A phenylalanine on a loop of the target, close in sequence to several glycines, offers a broad aromatic surface against which a helical binder can rest. The target is a methyltransferase small domain-containing protein from Pseudomonadota, and the starting design is a three-helix minibinder of 63 residues. All structures and outcomes described here are computed predictions that no experiment has verified.

Target sequence: MNDHRVARLVDLGNFLKSRHYEFTTPTPLTHHRVLRNRVEKAARDLRDIFGWNLPFDGALLPLPLRDKLVSEGLTQQQDTGMYQSMVRVSSLGGELYAHSRFPTSEADAVFFGPDTYRFAALIAQELAAHPLGAYGRILDMGCGGGPGGIVAARSAGGSVDELVLADINPEALALAKANARLAQVEFCTFVQSDLFQGITGDFDLIVSNPPYLVDADKRTYRHGGGNFGEGLSQRILEQSIAHLRPGGRLILYTGSAVVQGVDAFSEWAAGIAARTGCAFTRREIDPDVFGEELDRPEYAGVDRIAAIGLVVQRRPA

Starting binder, the initial lead: MTEDEEAYELMEEQFERAVEALRKGNPAQKRAAAFALLMIQRGQMTEEIFEEFLEEYEALGRQ

Modelled complex:
């Protein structure tokens, strides 16, 4: 990981904090619709630069900061002479999280969006109701920029020995390192790992909002299954149970298809929990994350894509 | 058209096709289409991945 790039990301985050920057990241379709309807196509302020990722006149940033961002490829000058941020910065829970710009075609892009906010809320709510004990060991599997793990550490309610932020994508780990520093979470270990292959030991808490892909050339898990869809979430759930300490919990957030009233992923997960002697809770966070974007005929076979949270807890020793 | 505008238009086209796939598919096909829509929502869909989705979708329809 490039320590200079991490330092420049922290410099950016601190600058934005000093300017009271806030940005709530929408879906890709909403992002596009807002910009399509906007009369002014160039950035006018910091939210336009680092939230909406509009082209900007270099004078909008202090020259020392702009030079630092350019030096690490976090900002690029276009042929027009305008600048473009290569990162988006999103606010969540009083902290700022840097991640990839939108749109992007980069195979190693690191995403942040409405599912990130739902994942964070699920974690915070679970830990408020059932705090972690002292000396907890936490894993964020497929961490991206780290918001799930960081929220878990901040919401734990007891001391945390170690937060492991794991992802196969090295760009994700660079962003996670910067974001952990900005959130003042200092007991982090960053692990590049294909699922649990690089993970040692067991955890009191595992949180996951499963990543879908790193890039086309690194989709090794597709060779084993050939099944487009749920396979990664299934493997994460199964492997997580094997890495829970007695009394430990997995908090899994995912989108799940409900087809003819059946959420097959959740039913499968409940079966795994029953077979392994784990407690299982399913929560429907949003009944249909595409409800306003999908034109659905009204009839009995209502198909939808829910946002769900699963809590799987290994029994105490 | 800028690179950003091209990306937005591709995303819109892929979204519309995945929605149609969701509406018309059998249960297994609907699951594949739901996954494609989730990838689009996260900005993770590429042309290559979308073609892989379509191949899987068609295979599931022959079962």
């Amino acid at each position: 990981m490039n320590d200079h790039r991490v330092a420049r990301l922290v410099d950016l985050g601190n600058f934005l904090k000093s300017r009271h920057y806030e940005f709530t990241t929408p879906t890709p379709l909403t992002h596009h619709r807002v910009l399509r309807n906007r009369v002014e196509k160039a950035a006018r302020d910091l939210r336009d630069i680092f939230g909406w990722n509009l082209p900007f006149d270099g004078a909008l940033l202090p020259l020392p900061l702009r030079d630092k961002l350019v030096s690490e490829g976090l900002t690029q000058q276009q042929d027009t002479g305008m600048y473009q941020s290569m990162v988006r910065v999103s606010s969540l829970g009083g902290e700022l999280y840097a991640h990839s710009r939108f749109p992007t075609s980069e195979a190693d892009a690191v995403f942040f969006g409405p599912d990130t906010y739902r994942f964070a809320a699920l974690i915070a709510q679970e830990l408020a109701a059932h705090p972690l004990g002292a000396y907890g060991r936490i894993l964020d599997m497929g961490c991206g920029g780290g918001p799930g793990g960081i929220v878990a550490a901040r919401s734990a309610g007891g001391s945390v020995d170690e937060l492991v932020l794991a992802d196969i994508n090295p760009e994700a780990l660079a962003l996670a390192k910067a974001n952990a520093r900005l959130a003042q979470v200092e007991f982090c270990t960053f692990v590049q790992s294909d699922l649990f292959q690089g993970i040692t030991g067991d955890f009191d808490l595992i949180v996951s909002n499963p990543p879908y892909l790193v890039d086309a050339d690194k989709r090794t898990y597709r060779h084993g299954g050939g099944n487009f869809g749920e396979g990664l979430s299934q493997r994460i759930l199964e492997q997580s149970i094997a890495h829970l300490r007695p009394g430990g919990r997995l908090i899994l957030y995912t989108g799940s298809a409900v087809v003819q009233g059946v959420d097959a992923f959740s039913e499968w997960a409940a079966g795994i929990a029953a077979r392994t002697g784990c407690a299982f809770t399913r929560r429907e966070i949003d009944p249909d994350v595409f409800g306003e974007e999908l034109d659905r005929p009204e009839y009995a076979g209502v198909d939808r894509i829910a946002a769900i949270g699963l809590v799987v807890q290994r029994r105490p020793a | 058209m800028t690179e950003d505008e091209e990306a937005y238009e591709l995303m819109e086209e892929q979204f519309e096709r995945a929605v149609e796939a969701l509406r018309k598919g059998n249960p297994a096909q609907k699951r594949a289409a739901a996954f494609a829509l989730l990838m689009i929502q996260r900005g993770q869909m590429t042309e290559e991945i979308f073609e892989e989705f379509l191949e899987e979708y068609e295979a599931l329809g022959r079962q």

## Round 1: position 53

Modeling suggests that, upon Phe53→Val, the binder retains its affinity for the target. In helix 3, valine still reaches target Phe228, so an aromatic ring appears dispensable here. Binder Met39 loses touch with Phe228, while binder Gln41 gains a hydrogen bond to the backbone of target Val289. The starting design remains the current lead.

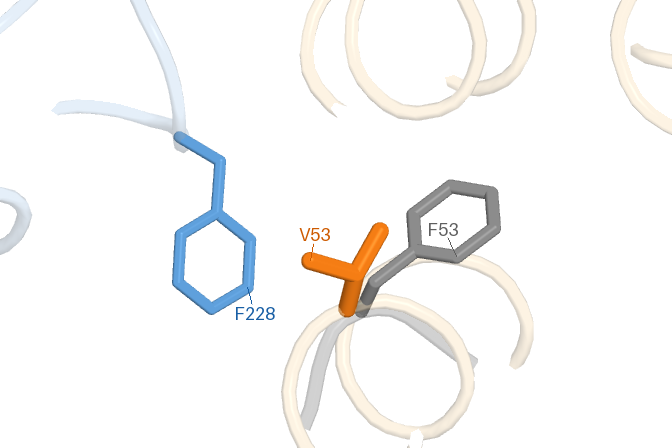
Phe53→Val beside target Phe228, with the old side chain gray, the new one orange and target residues blue. Only one of the repeated predictions is pictured each time, with dashes for its possible hydrogen bonds; the text counts only contacts that most of the models share.

## Round 2: position 11

The binder with Met11→Leu is predicted to be comparable to the current lead. This helix 1 residue keeps its packing against target Pro28 and Leu29 but no longer reaches Phe102. Either hydrophobic side chain seems adequate, and methionine stays.

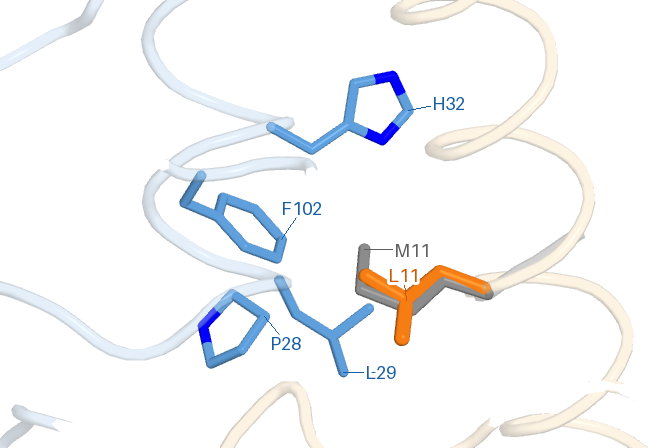
Met11→Leu with target Pro28, Leu29, His32 and Phe102.

## Round 3: positions 12, 23, 31 and 39

Swapping in Glu12→Asp + Arg23→Lys + Arg31→Ala + Met39→Pro is expected to leave a far weaker binder, with no reliable placement on the target. In the lead, Glu12 and Arg31 form salt bridges with target Arg36 and Glu230, respectively. Aspartate shortens the first partner, alanine removes the second, and proline probably distorts helix 2 where Met39 meets target Tyr212, Leu213 and Phe228. These effects cannot be separated, and the set is dropped.

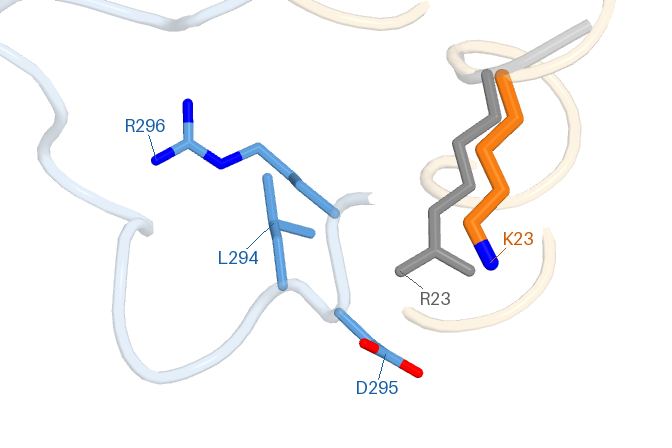
Arg23→Lys, laid onto the earlier pose, near target Leu294, Asp295 and Arg296.

## Round 4: positions 31, 42, 53 and 56

Against the current lead, Arg31→Glu + Arg42→Asn + Phe53→Tyr + Glu56→Leu is predicted to underperform by a wide margin. The binder adopts a different pose, with Glu31 pairing with target Arg275 and positions 53 and 56 leaving target Phe228. The arginine salt bridges to target Glu230 and Asp115 both vanish, which plausibly destabilizes the original arrangement. The lead is unchanged.

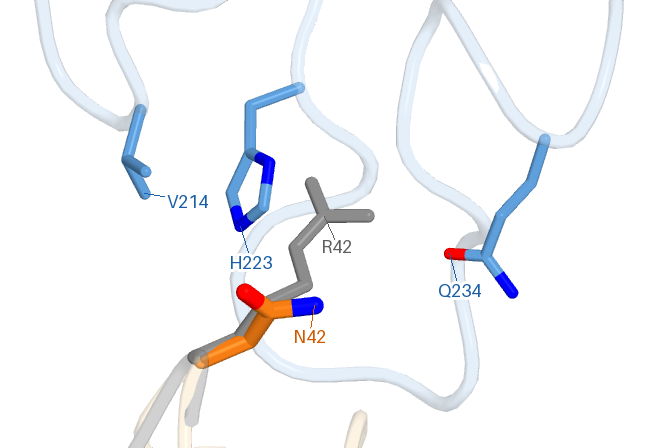
Arg42→Asn, with the old binder laid onto the new pose, near target Val214, His223 and Gln234.

## Round 5: positions 11, 12, 23 and 39

For Met11→Leu + Glu12→Val + Arg23→Asn + Met39→Leu, computed affinity decreases sharply, and the model settles on no dependable pose. Leu11 was tolerated alone, so suspicion falls on the other substitutions or their combination. Valine, for instance, can reproduce neither the hydrogen bond of Glu12 to target His32 nor its salt bridge to Arg36. None is carried forward.

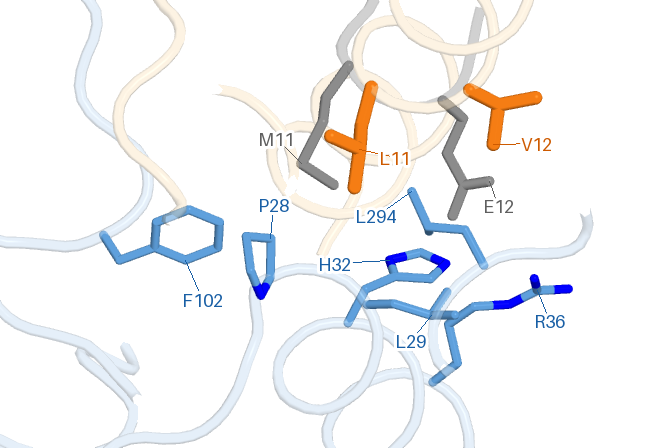
Met11→Leu and Glu12→Val with target Pro28, Leu29, His32, Arg36, Phe102 and Leu294.

## Round 6: positions 3, 8, 35 and 38

For the Glu3→Asp + Tyr8→Glu + Phe35→Arg + Leu38→Ile variant, predicted affinity declines steeply, and the placement is uncertain. Glu3 had no stable contact, but Tyr8 lay against target His32, Phe102 and Pro103, Phe35 against Tyr212, Phe228 and Gly229, and Leu38 against Gly255, Phe290 and Ile305. Introducing charges at both aromatic positions while reshaping Leu38 may disturb too much packing. The set is discarded.

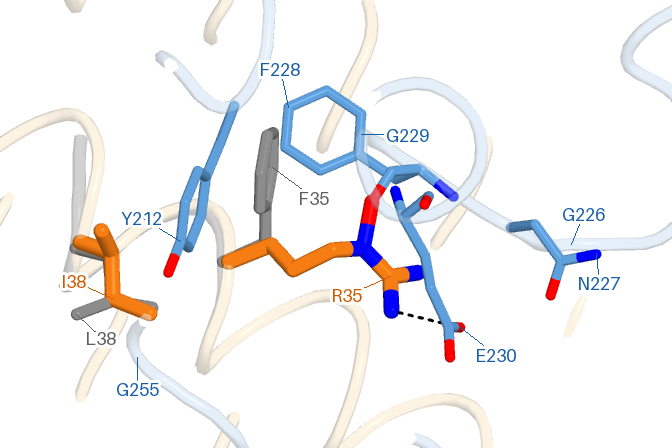
Phe35→Arg and Leu38→Ile near target Tyr212, Phe228, Gly229, Glu230 and Gly255.

## Round 7: position 31

Modeling suggests that, upon Arg31→Tyr, the binder loses much of its affinity. Tyrosine packs against target Asn227, Ala257 and Val259 but cannot replace the salt bridge to Glu230. The pose shifts, and binder Asp4 loses its distant pairing with target Arg101. The charge at position 31 thus appears to help hold the whole binder in register, and arginine stays.

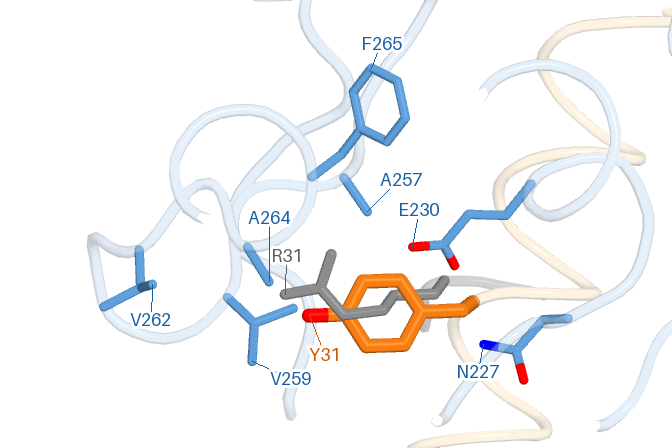
Arg31→Tyr near target Asn227, Glu230, Ala257 and Val259.

## Round 8: position 22

The binder with Leu22→Phe is predicted to be stronger than the current lead. Leucine, late in helix 1, only grazes target Leu294 and Ile305. Phenylalanine rests against both and extends to Asp303 and Arg304, apparently filling space the smaller residue left empty. This variant becomes the current lead.

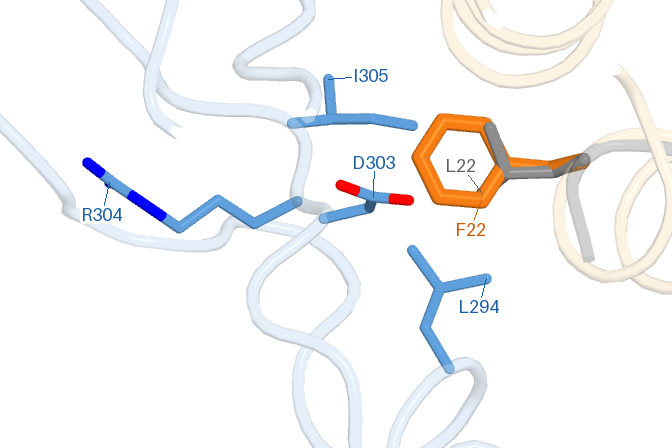
Leu22→Phe with target Leu294, Asp303, Arg304 and Ile305.

## Round 9: position 59

Swapping in Ala59→Glu is expected to leave an equally good binder. Neither residue makes lasting contact with the target from this part of helix 3, which probably explains the indifference to charge. The lead keeps alanine.

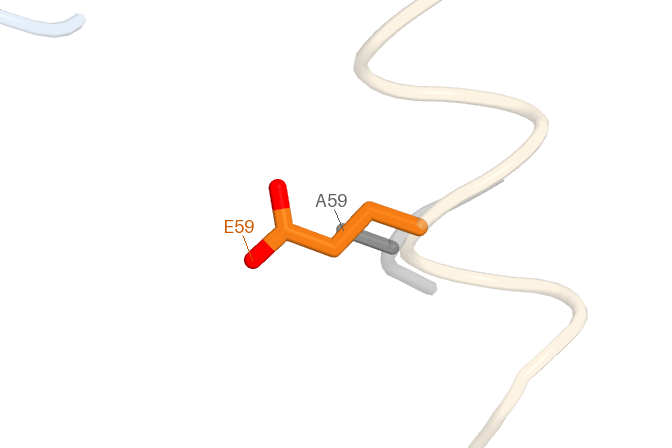
Ala59→Glu, with no target residue close enough to be drawn.

## Round 10: positions 8, 15, 22 and 40

Set beside the current lead, Tyr8→Glu + Phe15→Leu + Phe22→Tyr + Ile40→Phe is predicted to fall far short. Glu8 gains a salt bridge to target Arg36 but abandons Phe102 and Pro103, while Leu15 loses Phe290 and Glu293. Tyr22 hydrogen-bonds to the backbone of target Arg304, and position 40 remains peripheral. Binder Asp4 and Ala7 also leave target Pro103, suggesting that the new polar contacts cannot offset a loosened helix 1. The lead stands.

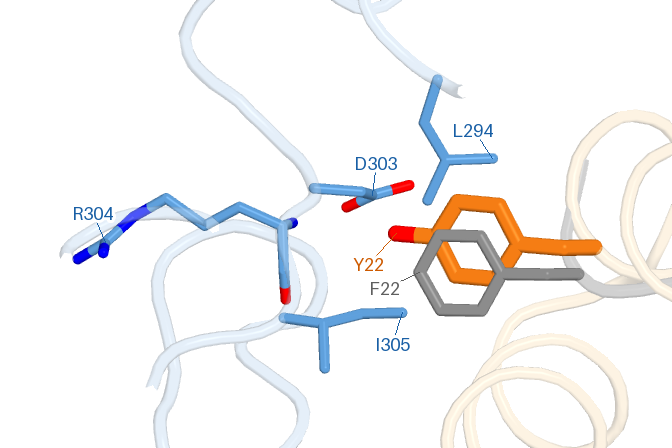
Phe22→Tyr with target Leu294, Asp303, Arg304 and Ile305.

## Round 11: position 23

The Arg23→Lys variant's modeled affinity is maintained. In the current lead, arginine hydrogen-bonds to the backbone of target Glu293 and touches Tyr299, but sits near the like-charged Arg296. Lysine simply packs against Leu294, perhaps shedding favorable and unfavorable interactions in equal measure. Arginine is retained.

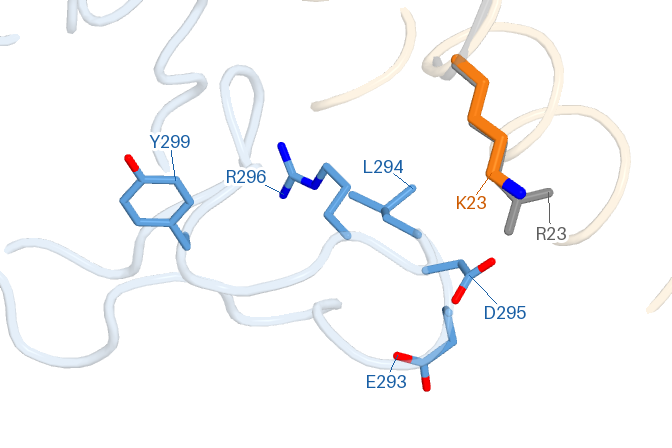
Arg23→Lys with target Glu293, Leu294, Asp295, Arg296 and Tyr299.

## Round 12: positions 19, 23, 35 and 49

For Val19→Leu + Arg23→Lys + Phe35→Trp + Ile49→Thr, predicted affinity holds steady. Leu19 adds contact with target Glu293, Lys23 again meets Leu294, and Thr49 touches Phe228. Trp35 fits against target Tyr212, Phe228 and Gly229 and hydrogen-bonds to Glu230. The contacts do not explain why these additions bring no net benefit, and the set is not adopted.

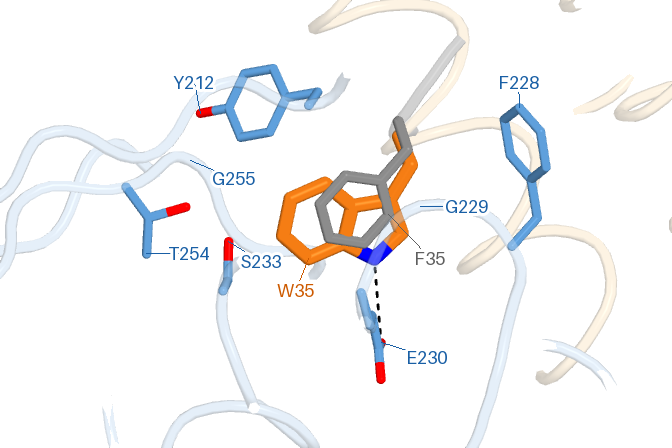
Phe35→Trp near target Tyr212, Phe228, Gly229 and Glu230.

## Round 13: positions 7, 17, 35 and 59

Modeling suggests that, upon Ala7→Ile + Arg17→Glu + Phe35→Gln + Ala59→Glu, the binder gains affinity. Ile7 extends the packing on target Pro103 to Thr104 and Ser105. Gln35 trades target Tyr212 and Tyr221 for Phe228 and Glu230, while binder Ala32, Glu56 and Leu60 form new contacts with the same loop. Glu17 and Glu59 have no steady target partners, making positions 7 and 35 the likelier contributors, though neither is tested alone. All four substitutions pass into the new lead.

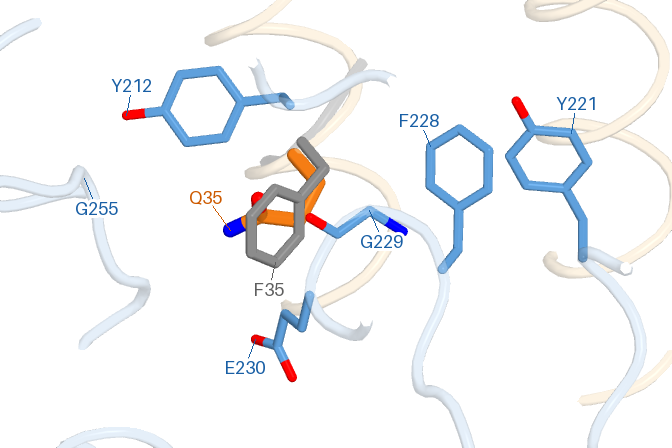
Phe35→Gln near target Tyr212, Tyr221, Phe228, Gly229 and Glu230.

## Round 14: position 8

The binder with Tyr8→Phe is predicted to be on a par with the current lead. The ring still lies against target His32, Phe102 and Pro103, and now touches Leu35. The hydroxyl therefore seems to contribute little, although the lead keeps tyrosine.

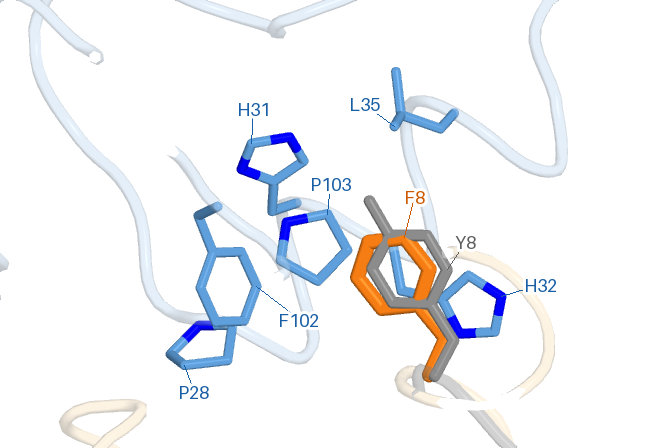
Tyr8→Phe near target His32, Leu35, Phe102 and Pro103.

## Round 15: positions 11, 31, 41 and 42

Swapping in Met11→Ile + Arg31→Leu + Gln41→Ile + Arg42→His is expected to leave a much weaker binder. Ile11 trades target Leu29 for Phe102, and Ile41 loses Thr27. Leu31 forfeits the salt bridge to target Glu230, while His42 keeps a hydrogen bond to Asp115 without the salt bridge. Binder Glu12 also loses its pairing with target Arg36. Round 7 makes the removal of Arg31 a likely contributor, and the set is dropped.

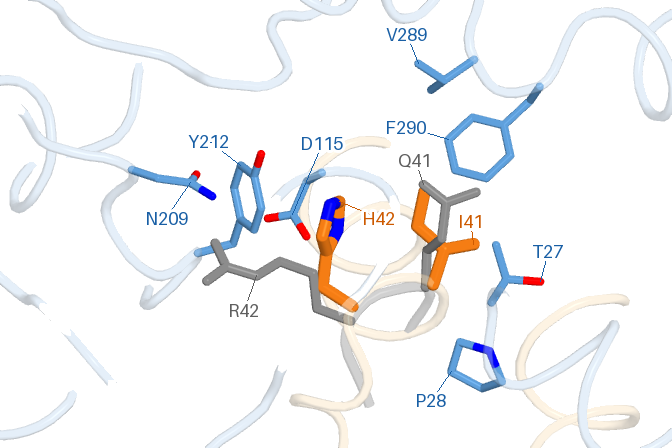
Arg42→His and Gln41→Ile near target Thr27, Asp115, Asn209, Tyr212 and Phe290.

## Round 16: position 42

Relative to the current lead, Arg42→Trp is predicted to underperform. Arginine, late in helix 2, forms a salt bridge with target Asp115, hydrogen-bonds to Asn209 and the Pro210 backbone, and packs against Tyr212. Tryptophan merely leans on Asp115, suggesting that bulk cannot replace this polar network. Arginine stays.

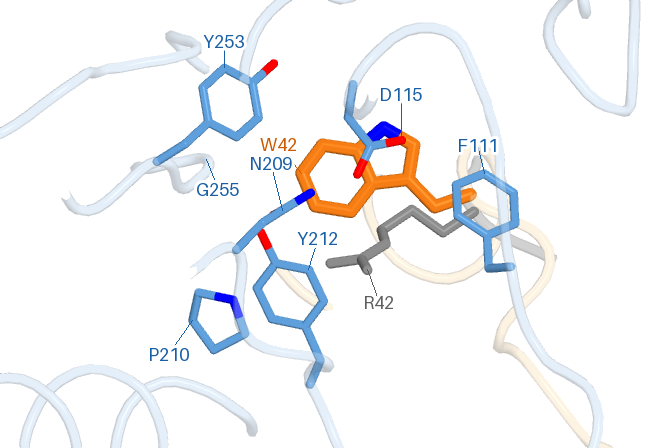
Arg42→Trp near target Asp115, Asn209, Pro210 and Tyr212.

## What the target asks of a binder

The best design is the lead from round 13, carrying Ala7→Ile + Arg17→Glu + Leu22→Phe + Phe35→Gln + Ala59→Glu. It is predicted to bind far better than the starting design, through a confidently modeled interface.

Final sequence: MTEDEEIYELMEEQFEEAVEAFRKGNPAQKRAAAQALLMIQRGQMTEEIFEEFLEEYEELGRQ

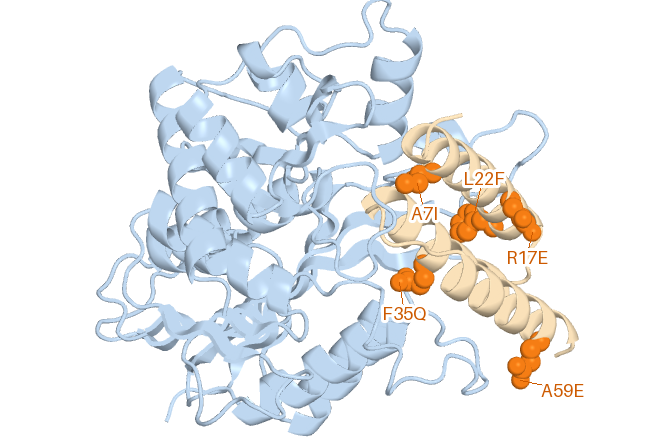
The final complex, with the target pale blue, the binder pale orange and side chains that differ from the start as orange spheres.

The predictions favor arginines at binder positions 31 and 42, facing target Glu230 and Asp115. Every variant replacing either fares worse, including a single substitution at each. Glu12, opposite target His32 and Arg36, also seems worth keeping, although it is only altered in combination.

Along helix 1, the models favor an aromatic ring at position 8, methionine or leucine at 11, and phenylalanine at 22 against target Leu294 and Ile305. Ile7 and Gln35 belong to the best combination, without individual proof. Binder Phe15, Leu37 and Leu38 cover target Phe290, while Met39, Ile49 and a hydrophobic residue at 53 surround target Phe228. Positions 23 and 59 tolerate lysine and glutamate, respectively.

The predictions argue chiefly against trading the arginine salt bridges for hydrophobic bulk. More tentatively, they discourage glutamate at position 8 and proline within helix 2.